# Mutating a minibinder against adenylylsulfate kinase

The target was adenylylsulfate kinase from Pseudomonadota.

Target sequence: MIIWITGMSGAGKTTIAKALLKILKPDLPQTILVDGDEVRTLFGNDLGYEESQRKKQIYRLQRIAKWLDASDMLVIVAALYSHPDLLNWNRQNFSKYFEVYVQASIGFLQERDSKGLYEGAKLGKINNVVGIDIPWHEPAKSDMKVDATLIENPTTIASRIKNLCAQMLTLEV

Starting binder sequence: QDDEEDEEEYEKLFDRMKKDAKEFLKDEIKNEEELLKLLLEVFKILQKYNYDAEFFEFMIEQTQKELDELKQ

A model of the two together, with the target as the first chain:
Amino acid sequence: MIIWITGMSGAGKTTIAKALLKILKPDLPQTILVDGDEVRTLFGNDLGYEESQRKKQIYRLQRIAKWLDASDMLVIVAALYSHPDLLNWNRQNFSKYFEVYVQASIGFLQERDSKGLYEGAKLGKINNVVGIDIPWHEPAKSDMKVDATLIENPTTIASRIKNLCAQMLTLEV
Amino acid sequence: QDDEEDEEEYEKLFDRMKKDAKEFLKDEIKNEEELLKLLLEVFKILQKYNYDAEFFEFMIEQTQKELDELKQ
């Protein structure tokens, strides 16, 4: 099964993904987190951040997730770049699939800007930032949407994800 | 005895995961050495974030063993 968590940089998707791993792992030891930034390091940072390269990165995440799913893992994916075609591929190709969109306005992300990413883009020091010079393709069909502006506890969000996908997780005992 | 049964089960799973990785990641890998290097790094990353130390310790050791055999 795949739980796919997507959102722009700084929206909180990795924090939510880690919280979800922590609450699922005790009852579902086959739970694995695949983080997009970790996968970039895995492949020697060979892919850039241009939109075409971001699509290739998602293609790579999809194949790793498919491989782990075929090995009976419960796979949590934290992925930044989103596109309708890529999300549709997920729905068609994973045995069980639950999609979480961590929504935040660009203004909210710019105010939080913990990585200096959006400021660097404004100053022309950083290019290829999703939501600035790369369009954000907002997910339209996610199973769950999280409003990041509410600044909720990540464990509370993770518990809500777990509850909404309980039938898929077979957590009845 | 239980340790031997666990190792046999892990070996079967390793062989299956390696075979499946060749299929699902065929566009990302060019040869057996690249496959084994990729598996080694994937298992190390997954071990870092996951609590099943025995499983990933076995997978890392088996992958390293096969990689060392290729370099002989």
């Amino acid at each position: 099964m795949i739980i796919w968590i997507t959102g722009m940089s700084g929206a909180g998707k990795t924090t939510i993904a880690k919280a979800l791993l922590k609450i699922l792992k005790p009852d579902l030891p086959q739970t694995i987190l695949v983080d997009g930034d970790e996968v970039r390091t895995l492949f020697g940072n060979d892919l850039g951040y241009e939109e075409s390269q971001r699509k290739k990165q998602i293609y790579r995440l999809q194949r790793i997730a498919k491989w782990l799913d075929a090995s009976d893992m419960l796979v949590i994916v934290a992925a930044l770049y989103s596109h309708p075609d890529l999300l549709n591929w997920n729905r068609q190709n994973f045995s069980k699939y639950f999609e979480v969109y961590v929504q935040a306005s660009i203004g909210f992300l710019q105010e939080r800007d913990s990585k200096g990413l959006y400021e660097g883009a404004k100053l022309g020091k950083i290019n290829n930032v999703v939501g600035i010079d790369i369009p954000w393709h907002e997910p339209a069909k996610s199973d769950m949407k999280v409003d990041a502006t509410l600044i909720e506890n990540p464990t509370t969000i993770a518990s809500r994800i777990k509850n909404l996908c309980a039938q898929m997780l077979t957590l009845e005992v | 005895q239980d340790d031997e049964e666990d190792e046999e089960e892990y070996e079967k799973l390793f062989d299956r995961m390696k075979k499946d990785a060749k299929e699902f990641l065929k566009d990302e890998i060019k040869n057996e050495e690249e496959l084994l290097k990729l598996l080694l790094e994937v298992f190390k990353i997954l071990q870092k974030y996951n609590y099943d130390a025995e499983f990933f310790e076995f997978m890392i050791e088996q992958t390293q063993k096969e990689l060392d055999e290729l370099k002989q």

All structures and changes in binding described here were predicted by computation, not measured.

1. Phe24Tyr added a hydroxyl to a ring on the binder's first helix that lay against target Lys66, Trp67 and Ala70. After this mutation, the binder was predicted to bind about as before, and the baseline stood. Tyrosine kept the same neighbors, so its hydroxyl apparently added little.

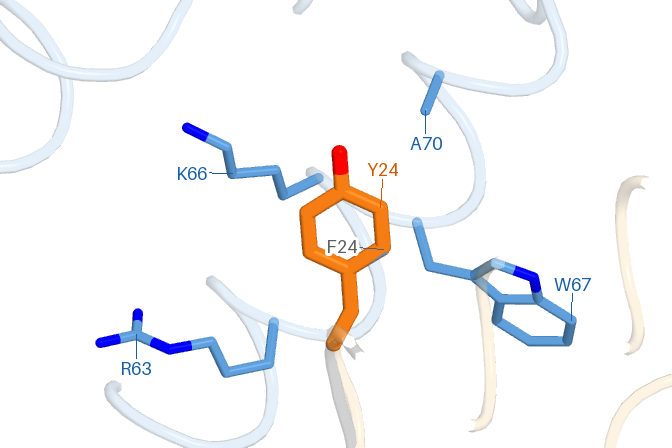
Phe24Tyr beside target Arg63, Lys66, Trp67 and Ala70, with the old side chain gray, the new one orange and target residues blue. Each close-up shows one of several predicted models, with close polar atoms joined by dashes; the text counts only contacts that most of the models share.

2. Glu28Leu and Tyr49Asp came together. Binder Glu28, on the first helix, had touched target Phe43 and formed a salt bridge with Arg60; binder Tyr49, on the second, had hydrogen-bonded to target Glu38. The mutant was a keeper, with better predicted binding, and became the baseline. Leucine lay against target Phe43, Tyr59 and Arg60, while aspartate sat near the like-charged Glu38. Nonpolar packing may have outweighed the lost polar bonds, but neither mutation was tested alone.

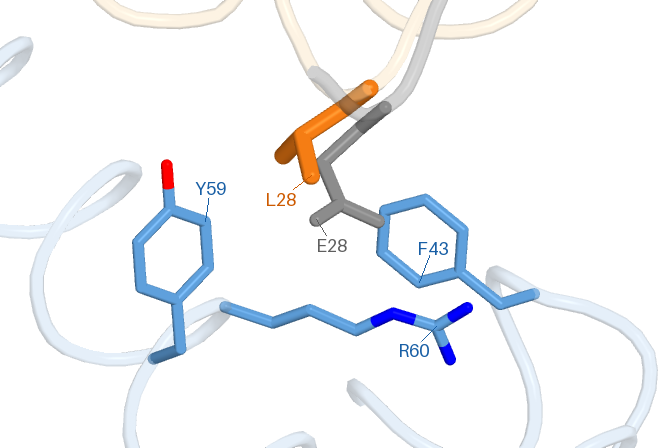
Glu28Leu with target Phe43, Tyr59 and Arg60.

3. Leu25Phe and Asp27His both changed the binder's first helix, where Leu25 had rested against target Arg63, Ile64 and Trp67, and Asp27 had hydrogen-bonded to target Tyr59. In silico, affinity declined relative to the baseline, and both were discarded. Phenylalanine kept leucine's partners, but histidine only grazed Tyr59, and binder Leu28 lost touch with that ring. Either the added bulk or the missing hydrogen bond could have been responsible.

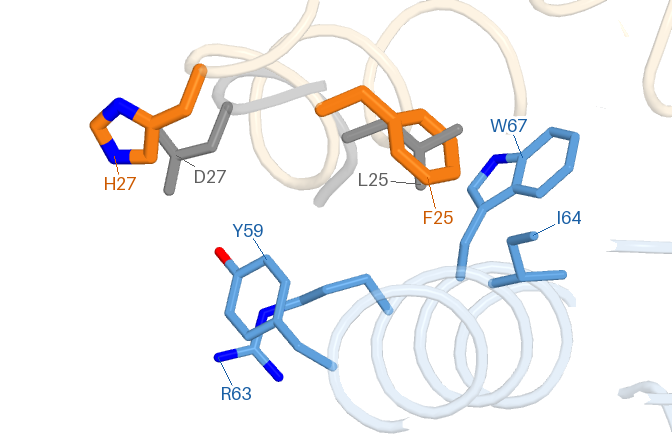
Leu25Phe and Asp27His with target Tyr59, Arg63, Ile64 and Trp67.

4. Asp52Trp put a large ring at a binder loop position that had no lasting contact with the target. The mutant's predicted binding fell far below the baseline's, and it was dropped. It could not be placed reliably on the target, and the contacts did not explain why. Aspartate may have helped shape the loop, as it often does just before a helix.

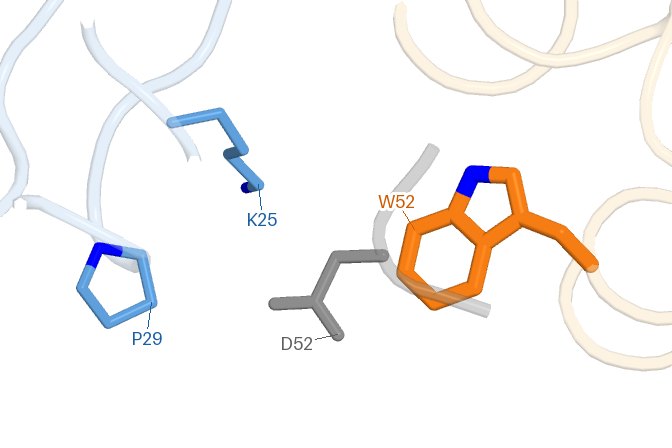
Asp52Trp laid onto the earlier design's pose, with target Lys25 and Pro29.

5. Consider Ala21Ser, on the binder's first helix, where alanine's methyl group had sat against target Trp67. Predicted binding worsened sharply, so alanine stayed. No dependable model of the complex emerged. A hydroxyl pressed against the tryptophan could have been left without a hydrogen-bond partner, and serine also favors helices less than alanine does.

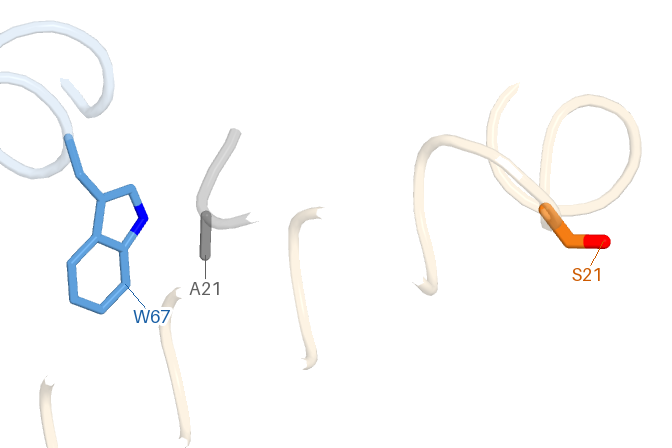
Ala21Ser laid onto the earlier design's pose, with target Trp67.

6. Phe24Leu removed the binder ring that lay against target Lys66, Trp67 and Ala70. Afterward, the binder was expected to bind much as before, and phenylalanine was retained. Leucine reached Lys66 and Trp67, though not Ala70. Taken with the tyrosine mutant, this suggested that a sizable hydrophobic side chain sufficed, aromatic or not.

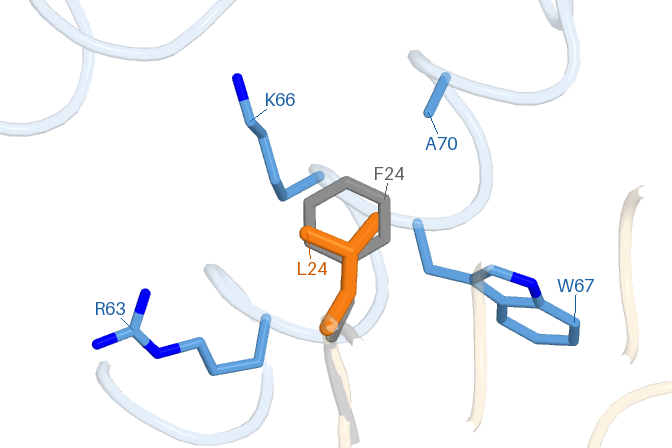
Phe24Leu with target Arg63, Lys66, Trp67 and Ala70.

7. Ile45Met altered a residue on the binder's second helix that had only brushed target Glu38 and Leu42. This mutant was predicted to bind better and became the baseline. Methionine settled against target Glu38, Val39 and Leu42, although binder Leu38 lost its contact with Leu42. The longer, flexible chain probably reached surface that branched isoleucine could not.

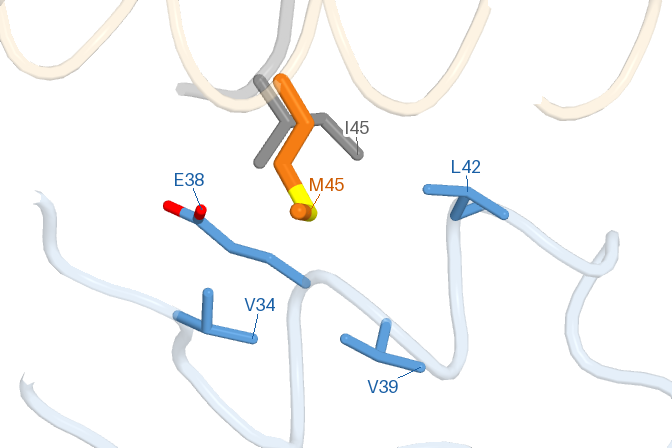
Ile45Met with target Val34, Glu38, Val39 and Leu42.

8. Leu46Ser and Tyr51Ile were made together. Binder Leu46, on the second helix, had nestled against target Ile32 and Leu68. Tyr51, in the binder's loop, had touched target Lys25, Pro29, Gln30 and Thr31, hydrogen-bonding to the backbone of Pro29 and Gln30. Computed affinity dropped steeply from the baseline, and the pair was rejected. The binding arrangement became uncertain. Small, polar serine plausibly left a hydrophobic patch uncovered, but its effect could not be separated from the loop mutation's.

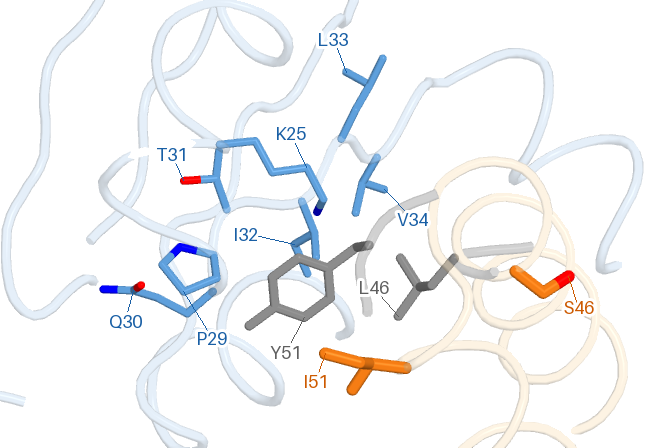
Leu46Ser and Tyr51Ile laid onto the earlier design's pose, with target Lys25 and Pro29 through Val34.

9. Met17Phe replaced a residue on the binder's first helix that had touched target Trp67, Ser71 and Met73, with a backbone hydrogen bond to Trp67. In predicted binding, the mutant underperformed the baseline and was set aside. Phenylalanine kept the hydrogen bond but lost Met73, and binder Phe43, Met45 and Leu46 lost contact with target Trp67, Val39 and Leu68, respectively. The rigid ring may have nudged the second helix out of its close fit.

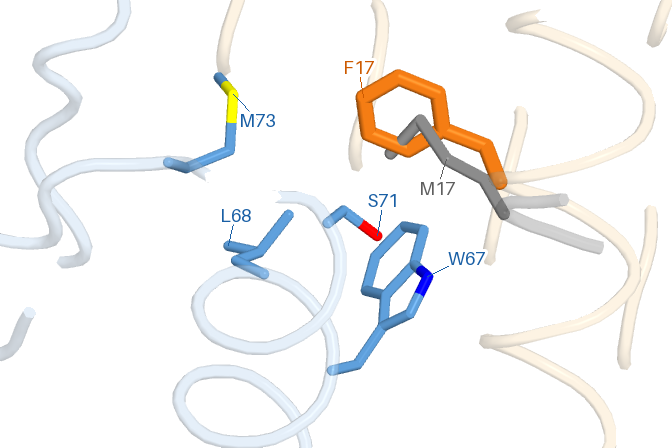
Met17Phe with target Trp67, Leu68, Ser71 and Met73.

10. Next came Asp20Trp, on the binder's first helix, where aspartate had skimmed target Trp67, Ala70 and Ser71. It left predicted binding about the same and was not carried forward. Tryptophan leaned on Ala70 and hydrogen-bonded to its backbone, while binder Phe55 lost contact with target Met73. Gains and losses may have canceled, so the new contacts did not translate into higher predicted affinity.

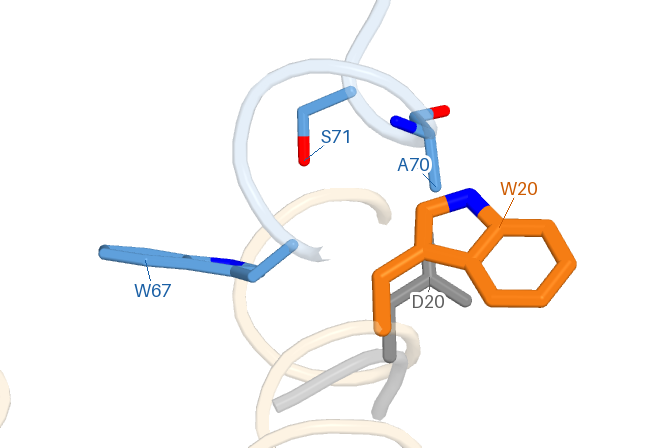
Asp20Trp with target Trp67, Ala70 and Ser71.

11. Leu28Gln made a binder position polar again, where leucine had been lying against target Tyr59 and Arg60. After this mutation, the binder was predicted to bind more loosely, so leucine remained. Glutamine hydrogen-bonded to Arg60 but gave up the packing, and binder Arg16 lost a salt bridge to target Asp72. This single mutation suggested that covering the tyrosine ring and arginine's hydrocarbon stem was worth more than a hydrogen bond.

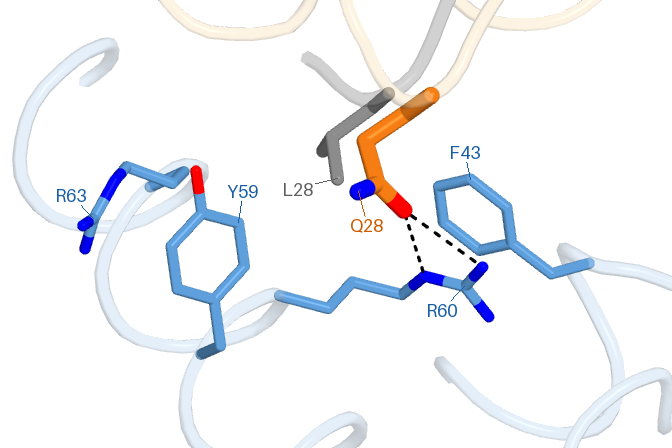
Leu28Gln with target Phe43, Tyr59, Arg60 and Arg63.

12. Leu39Met changed a residue on the binder's second helix that touched target Trp67. The mutant, with stronger predicted binding, was kept as the baseline. Methionine also met Trp67, and binder Val42 gained contact with target Ile64. The unbranched chain perhaps fitted the tryptophan more closely and let the helix settle.

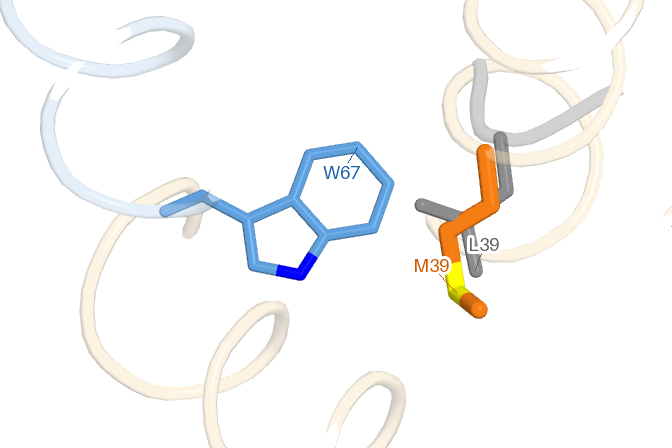
Leu39Met with target Trp67.

13. Tyr51Asp introduced a charge into the binder's loop, where tyrosine by then made no persistent target contact. In silico, affinity improved over the baseline, and the mutation was adopted. Aspartate made no persistent contact either, but binder Asn50 gained a hydrogen bond to target Lys25, and binder Leu28 reached target Arg63. The benefit was probably indirect, perhaps through loop shape or long-range attraction to Lys25.

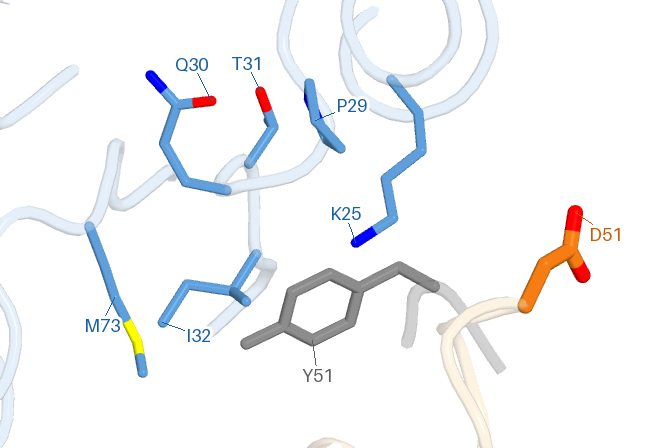
Tyr51Asp with target Lys25, Pro29, Gln30, Thr31, Ile32 and Met73.

14. Glu41Lys reversed a charge on the binder's second helix, where glutamate had only light contact with target Leu42. The mutant's predicted binding paralleled the baseline's, and glutamate stayed. Lysine lay along Leu42 and hydrogen-bonded to its backbone, but such a bond, probably exposed to competing water, may have been worth little.

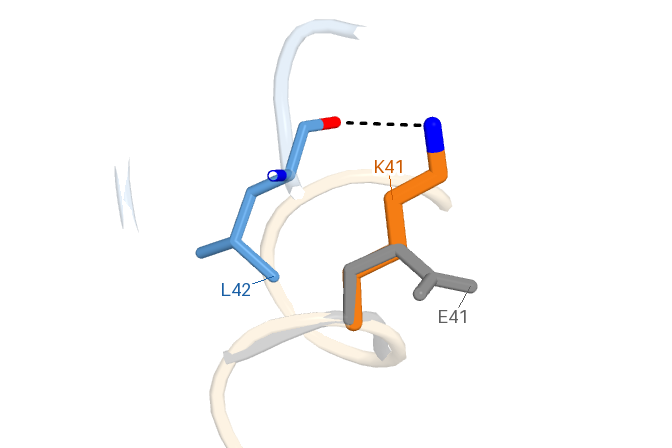
Glu41Lys with target Leu42.

15. Consider Leu25Lys with Glu41Asp. Binder Leu25 had rested against target Arg63, Ile64 and Trp67, while binder Glu41 had grazed target Leu42. The pair greatly worsened predicted binding and was rejected. The new lysine held no stable target contact, aspartate touched Leu42, and binder Phe24, Leu28 and Met45 lost target Ala70, Arg60 and Val34, respectively. Placing a positive charge at a hydrophobic site beside Arg63 seemed the likelier cause, since position 41 had tolerated charge reversal, though neither mutation was isolated.

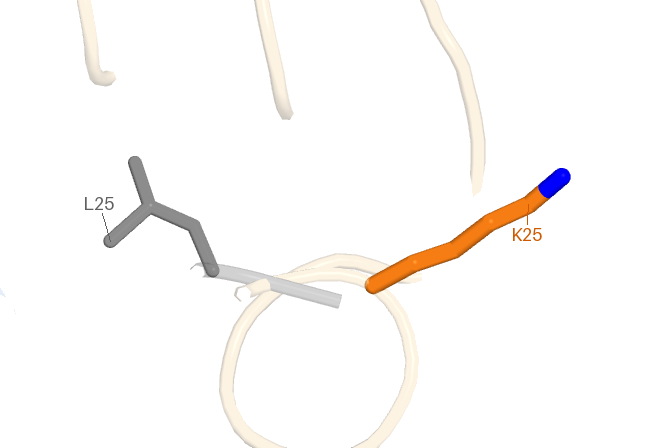
Leu25Lys with the old binder laid onto the new pose, where no target residue is close enough to be drawn.

The best design overall carried Glu28Leu, Leu39Met, Ile45Met, Tyr49Asp and Tyr51Asp. It was predicted to bind far better than the starting binder, with a confidently modelled interface.

Final binder sequence: QDDEEDEEEYEKLFDRMKKDAKEFLKDLIKNEEELLKLMLEVFKMLQKDNDDAEFFEFMIEQTQKELDELKQ

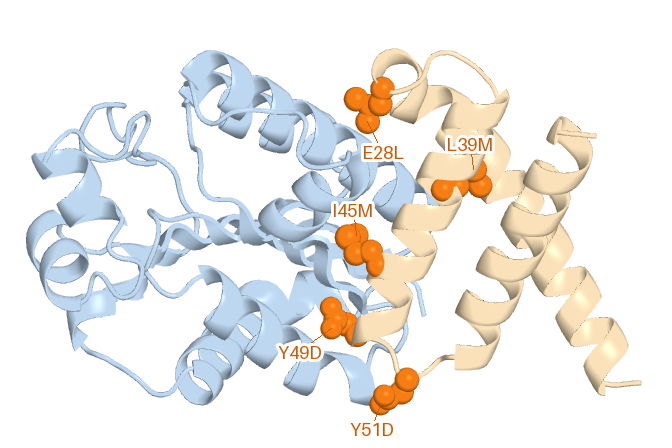
The final complex, with the target pale blue, the binder pale orange and side chains that differ from the start as orange spheres.

The predictions favored a close-fitting hydrophobic face around target Trp67, formed by binder Met17, Ala21, Phe24, Leu25, Met39, Val42 and Phe43. Flexible methionine was preferred at positions 17 and 39 and small, nonpolar alanine at 21, while 24 accepted phenylalanine, tyrosine or leucine. Beyond that center, they favored binder Leu28 against target Tyr59, Arg60 and Arg63, and Met45 across target Val34, Glu38 and Leu42. Paired mutations gave less certain support for keeping Leu25, Asp27 and Leu46, the last covering target Ile32 and Leu68. In the binder's loop, aspartate was preferred at 51 and 52, while new contacts at 20 and 41 brought no clear gain.

The predictions argued against bulky rings at binder positions 17 and 52, polar side chains at 21 and 28, and, more tentatively, a positive charge at 25 or a small polar residue at 46.